# Side-chain recognition between a nanobody and an MmcQ/YjbR protein

The target, a Brevibacterium DNA-binding protein of the MmcQ/YjbR family: MDRDAVLAFVADEFSIEPDFSWMHHPDYAVLRHADTGKWFALVMDVPAEKLGLAGDAVHEVMNIKVDPDELDALLDGGGVLPAYHMHKGSWASVLLGDAEDALDAAEVQRLIRASFALTPGW

The starting binder, a nanobody: QVQLQESGGGLVQPGGSLRLSCAASGSIPSINYMGWYRQAPGKQREPVAISKSDGSTIYAEPVKGRFTISRDNAQNKVYLQMNSLKPEDTAVYYCWLILKQDPDESWGQGTQVTVSS

Modelled complex:
Amino acid sequence: MDRDAVLAFVADEFSIEPDFSWMHHPDYAVLRHADTGKWFALVMDVPAEKLGLAGDAVHEVMNIKVDPDELDALLDGGGVLPAYHMHKGSWASVLLGDAEDALDAAEVQRLIRASFALTPGW
Amino acid sequence: QVQLQESGGGLVQPGGSLRLSCAASGSIPSINYMGWYRQAPGKQREPVAISKSDGSTIYAEPVKGRFTISRDNAQNKVYLQMNSLKPEDTAVYYCWLILKQDPDESWGQGTQVTVSS
């Protein structure tokens, strides 16, 4: 799944539109519960260097909240990195789009639903 | 980091009123949502009232019509006016906020509200 597919899935599944809160990063998309404002995902473009990856590519990345008990398995399986700019014990960064180790669409959707449940609304 | 300090809790008789205040201090970025949560003994922390960034408000059903949230953005304060208090409103009340650019929630230390004859 790429960025646009993630945003479309969230709109269809939860009726939630992205929120753009950064003047200097207008492409950073926050996905949050409409009632509490709690974040369940953040979609960004992140340089490989900032992710600890080789090369000069810019990656589409989705931060999601994770069950701490699942985190080690996710990090070991590929396509998931230690969280960029978020608490690394509670969040993880998912590589989107054409990344070599990108998770399939069903696994990306599962992680989004799990994050939504971990950040409950009202 | 944002520090939140509550005040205005206490012991009050049923039907009484209290006004809770919360002051945010420290290096304060743009605030998105502010509000109040509460935790009664043996229960999970639950939302009570939230002031959204667009100026709209949400209240928990048991407090609608009795509680009023308000904000003073110039002083970085949020208030909860609690009227017609009932014994079931007895809880520790926590000030809460979330920033526009940070998913981490900020919490106060809590202030005890006890509604008892």

The site consists mostly of target loops, including D19 to W22, H33 to W39, M86 and W122, with R32 and W91 on strands. Numbering is sequential along each chain and follows no antibody scheme. Residues belong to the binder unless marked as the target's.

All structures and changes in binding described here are computed, and none is measured experimentally. Each step mutates the running best and is judged against it.

## Step 1: L99->R/D102->Q

L99 and D102, in CDR3, both graze target W39. In the prediction, this mutant looks like a large setback. No reliable bound arrangement emerges, so it is dropped. The slight original contacts do not explain the loss.

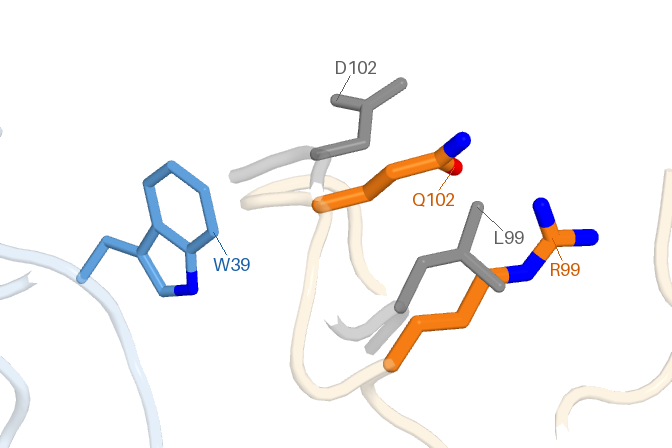
L99->R/D102->Q near target W39, with old side chains gray, new ones orange and target residues blue. In every panel, a dashed line is a polar contact in that particular model; only those that persist from model to model count as bonds in the text.

## Step 2: N32->L/Y33->D

In CDR1, N32 brushes target D19 and R32, while Y33 hydrogen-bonds to the target's A34 backbone and rests against its D35, T36 and G37. The predicted classification is strongly affinity-reducing. The mutant cannot be placed convincingly and is discarded. An aspartate near target D35 may be repelled, although the two mutations are not separated.

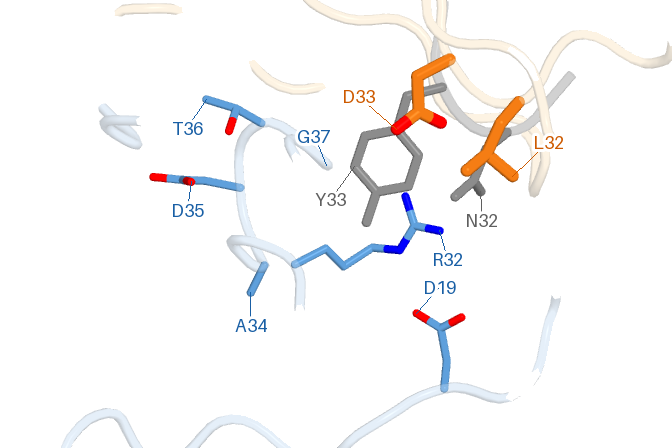
N32->L/Y33->D beside target D19, R32 and A34 to G37.

## Step 3: S53->G/Y59->N/D102->E

In CDR2, S53 makes no lasting contact and Y59 skims target W122. D102 grazes target W39. Given these mutations, the binder is expected to bind about as before. The contacts stay marginal or absent, which probably explains the tolerance, and the starting design remains the running best.

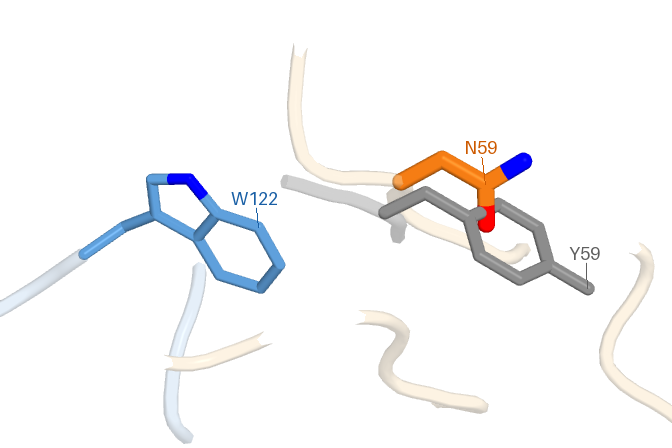
Y59->N beside target W122.

## Step 4: I58->N/L99->D/P103->T

I58, in CDR2, lies against target D35 and W122. L99 brushes target W39, and P103, in CDR3, nestles against target W39, M86 and W91. As modelled, the mutant looks much worse. It has no dependable pose and is set aside. Replacing three nonpolar residues with polar ones may cost both packing and loop shape.

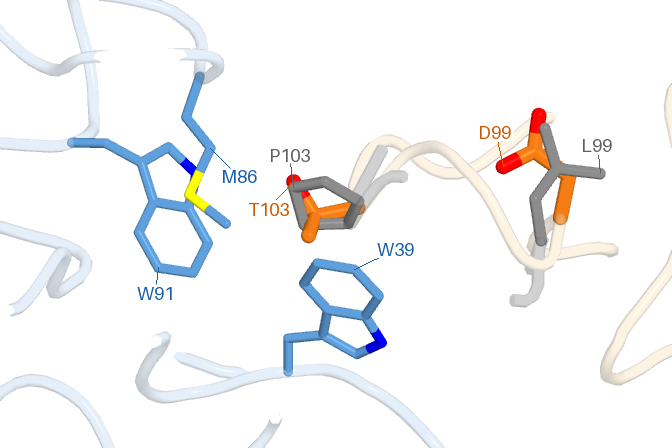
L99->D/P103->T near target W39, M86 and W91.

## Step 5: I58->L/K100->Y/Q101->F

I58 contacts target D35 and W122. In CDR3, K100 skims target S21 and W39, while Q101 hydrogen-bonds to the target's S21 backbone and leans on its W22. The computation classes this set as affinity-reducing, and it is not kept.

L58 and Y100 reproduce the old contacts. F101 still meets target W22, but its side chain cannot form the hydrogen bond, a plausible source of the loss.

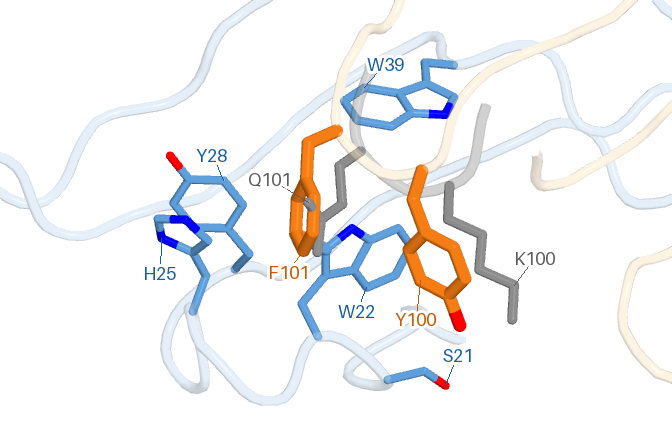
K100->Y/Q101->F among target S21, W22, H25, Y28 and W39.

## Step 6: N32->Y/I58->K

N32 only just reaches target D19 and R32, and I58 sets a hydrocarbon side chain against target D35 and W122. With this pair, the binder is predicted to bind better, and it becomes the running best.

Y32 lies against target R32 and G37. K58 keeps both of isoleucine's partners and adds a salt bridge to target D35. Nearby, K52 trades its hydrogen bond to the target's A34 backbone for packing and a salt bridge with that same aspartate. Lysine probably suits position 58 because its methylene chain can pack while its tip pairs with the acid, though Y32 may share the credit.

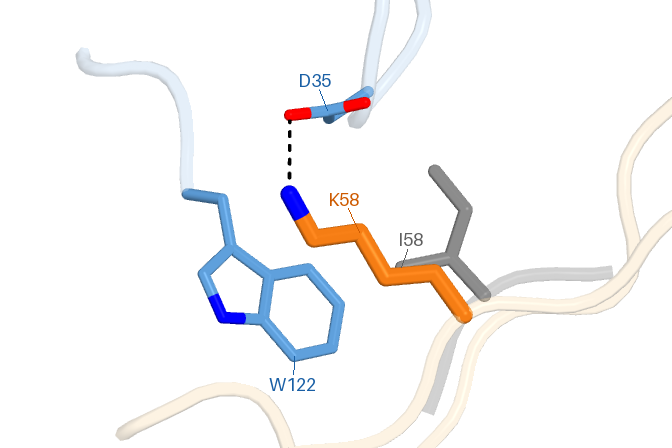
I58->K beside target D35 and W122.

## Step 7: W96->L/I98->V

Early in CDR3, W96 rests on target T36 and I98 on target K38. The mutant looks far weaker in the prediction. No credible complex forms, and the running best stands. Both replacements are hydrophobic but smaller, suggesting that bulk matters at one or both positions.

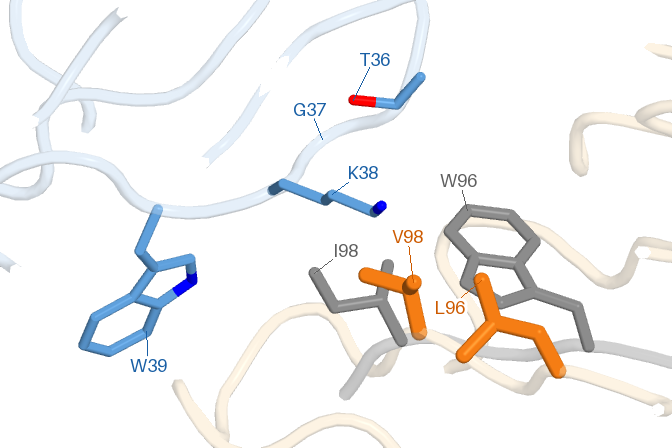
W96->L/I98->V along target T36 to W39.

## Step 8: Y32->N/Y33->R

Y32 lies against target R32 and G37. Y33 bonds to the target's A34 backbone and covers its D35 to G37. The predicted class is affinity-enhancing, and both mutations are carried forward.

The restored N32 now packs against and hydrogen-bonds to target R32. R33 bonds to the backbone of target A34 and D35 and stays against target T36. Arginine's several donors likely suit this loop's carbonyl groups. Since position 32 has reverted, tyrosine there appears dispensable, at least alongside R33.

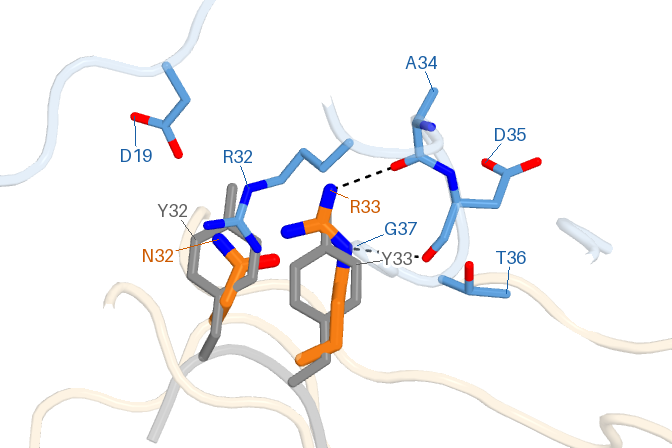
Y32->N/Y33->R beside target D19, R32 and A34 to G37.

## Step 9: W96->L/L99->F/K100->G

W96 sits on target T36, L99 grazes target R32 and W39, and K100 makes a backbone hydrogen bond with target R32. So altered, the binder is expected to bind far worse. It finds no trustworthy placement and is dropped. W96->L recurs from step 7 and is a suspect, but glycine could also loosen the loop.

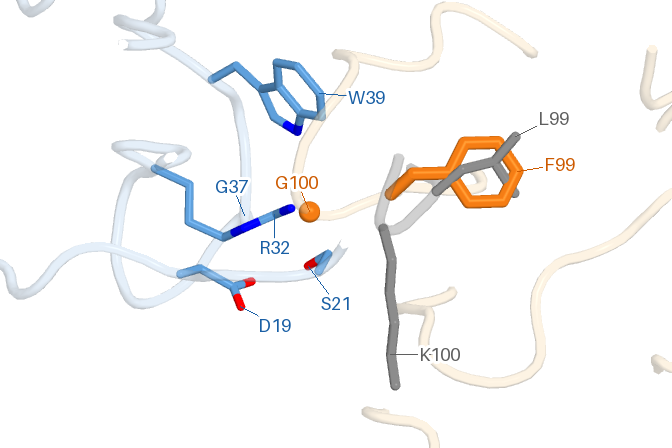
L99->F/K100->G, overlaid on the earlier design's pose, near target D19, S21, R32 and W39.

## Step 10: S56->T/K100->R/E105->D

S56, in CDR2, has no persistent partner. K100 has its backbone bond with target R32, and E105, in CDR3, packs and forms a salt bridge with target K38. As computed, this mutant looks like an improvement, and it becomes the running best.

R100 retains the backbone bond, gains a salt bridge to target D19, and both touches and hydrogen-bonds to target S21. D105 preserves the pairing with target K38, while T56 remains unengaged. The broad guanidinium group of R100, able to serve an acid and a neighbouring polar group together, is the likeliest explanation, although it is not tested alone.

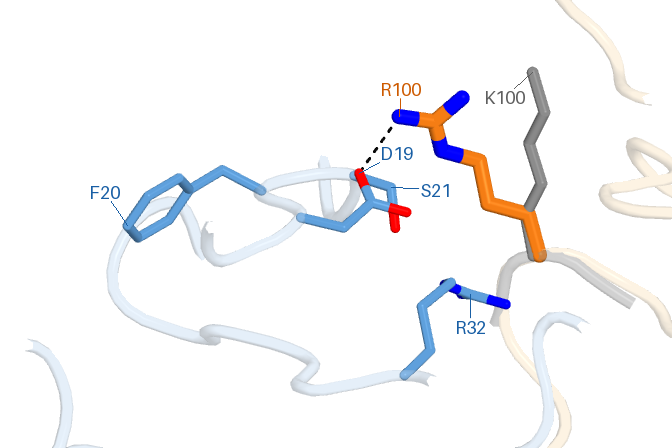
K100->R beside target D19, F20, S21 and R32.

## Step 11: K52->T/Q101->M/D102->E

K52, in CDR2, now both bonds to the target's A34 backbone and pairs with its D35. Q101 engages the target's S21 backbone and W22, and D102 brushes target W39. The modelled effect is strongly affinity-reducing, so the running best is unchanged.

T52 loses steady contact, and M101 keeps only the packing on target W22. K58 no longer packs against target D35, and R100 lets go of target S21. E102 gains a backbone hydrogen bond with target W39, but the lost polar contacts seem to outweigh it.

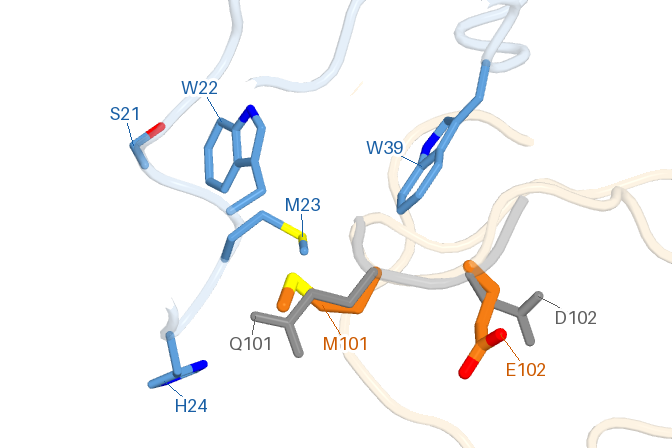
Q101->M/D102->E near target S21 to H24 and W39.

## Step 12: K58->Q/W96->A

K58 lies against target W122 and forms a salt bridge with target D35, while W96 rests on target T36. With these mutations, the binder is predicted to bind much more weakly. Its position becomes uncertain, and the pair is rejected. Losing the charge, the large ring or both could be responsible.

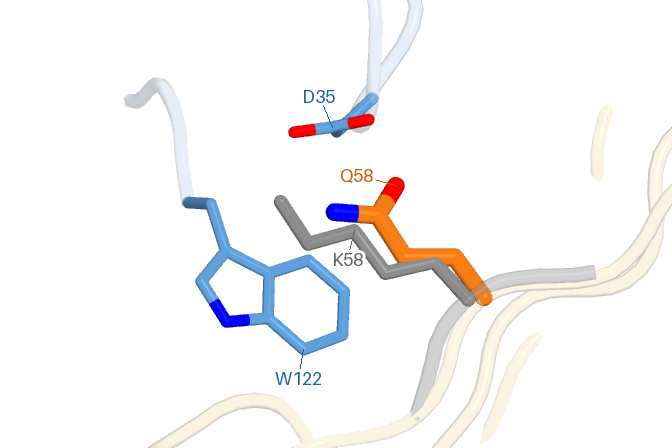
K58->Q, overlaid on the earlier design's pose, beside target D35 and W122.

## Step 13: T57->I/Y59->F

In CDR2, T57 has no regular contact and Y59 skims target W122. The predicted result looks like a wash. I57 stays unengaged and F59 keeps the glancing contact, suggesting that neither hydroxyl contributes much. The mutations are not retained.

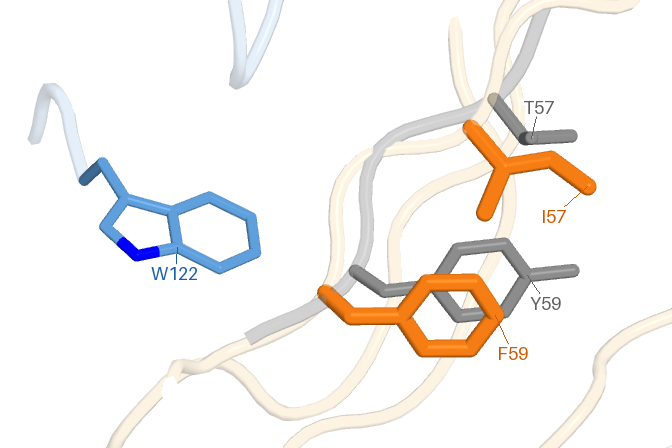
T57->I/Y59->F near target W122.

## Step 14: R33->L/I98->G/P103->K

R33 bonds to the backbone of target A34 and D35, and I98 covers target G37 and K38. P103 fits against target W39 and M86 and makes a backbone hydrogen bond with target K38. The prediction classes the set as severely affinity-reducing. No reliable complex results, and it is discarded. Hydrogen-bond donors, hydrophobic bulk and proline's rigidity all go at once, and any of them might matter.

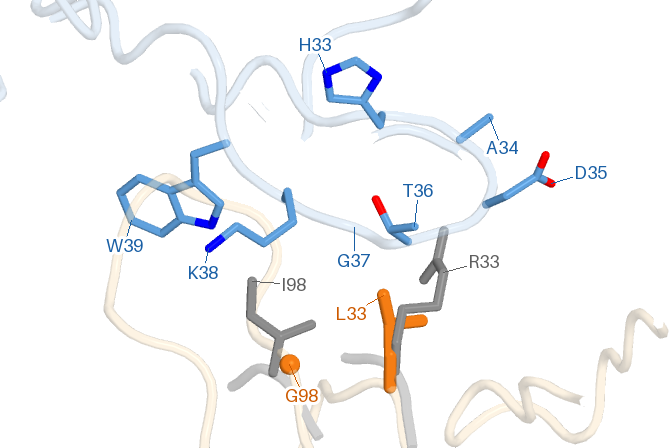
R33->L/I98->G, overlaid on the earlier design's pose, along target H33 to W39.

## Step 15: K58->I/D102->L/D105->Y

K58 and D105 form salt bridges with target D35 and K38 respectively, and D102 grazes target W39. Given this set, the binder is expected to bind far less well. It lacks a dependable pose and is not kept. Uncharged replacements cannot sustain either bridge, which probably contributes.

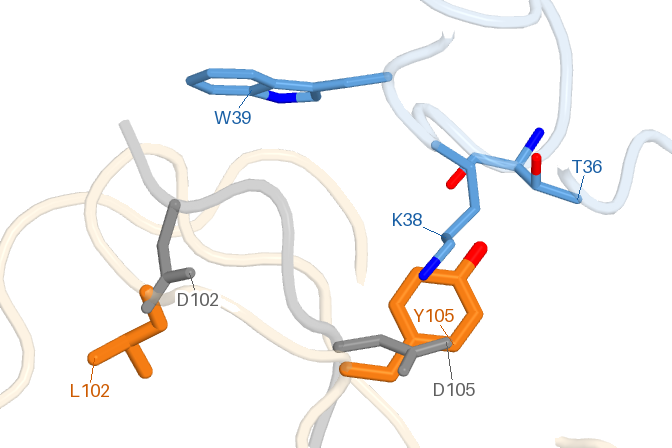
D102->L/D105->Y near target T36, K38 and W39.

## Step 16: W96->I/P103->W

W96 contacts target T36, while P103 meets target W39 and M86 and has its backbone bond with target K38. As modelled, the mutant looks like a major loss, and the running best stands.

The binder shifts on the target. W103 still reaches target W39 and M86, but I96 and Y37 now meet target P120. N32 leaves target R32, and R33 gives up its bond to target A34 while gaining packing and a salt bridge with target D35. The redistributed bulk may disturb the fit more than a new ion pair can repay.

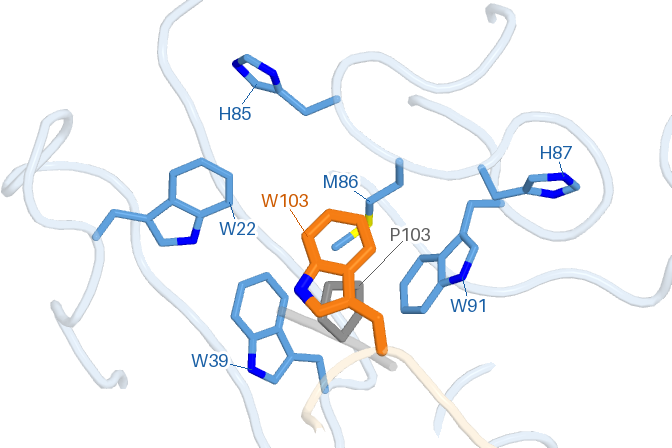
P103->W among target W22, W39, M86 and W91.

## The resulting design

The best design overall comes from step 10: QVQLQESGGGLVQPGGSLRLSCAASGSIPSINRMGWYRQAPGKQREPVAISKSDGTTKYAEPVKGRFTISRDNAQNKVYLQMNSLKPEDTAVYYCWLILRQDPDDSWGQGTQVTVSS

It carries Y33->R/S56->T/I58->K/K100->R/E105->D. Its predicted binding is far better than that of the starting design, though the modelled interface is only moderately certain.

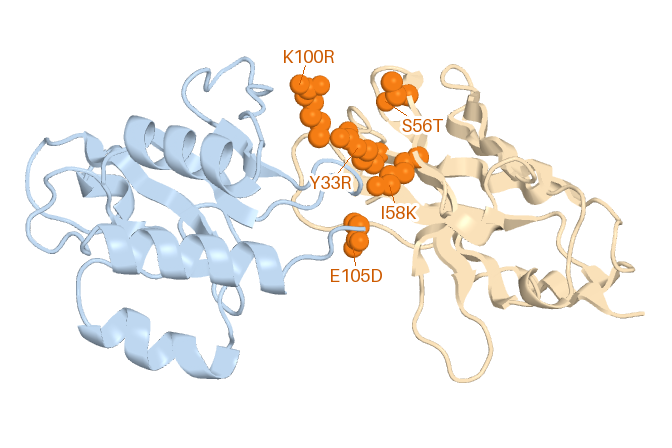
The final complex, with the target pale blue, the binder pale orange and side chains that differ from the start as orange spheres.

## What this target wants from a binder

The predictions favor long, positively charged side chains facing the target's acidic loops: K52 and K58 at target D35, R100 at target D19 and S21, and R33 at the backbone of target A34 and D35. An acid at position 105, either aspartate or glutamate, complements target K38. Amides supply further hydrogen bonds, from N32 to target R32 and from Q101 to the target's S21 backbone.

They also favor keeping the existing nonpolar shapes: W96 on target T36, I98 on target G37 and K38, and P103 against target W39 and M86. L99 makes little contact, yet every variant replacing it fares far worse. P47 and I50 cover target W122 but are never varied. Positions 53, 56, 57 and 59 appear tolerant of the changes tried.

The predictions disfavor shrinking W96 or I98, replacing L99 or P103, putting an acid or leucine at position 33, making position 101 hydrophobic, and removing the charges that pair with target D35 and K38. Because every step combines mutations, each of these single-position preferences remains an inference.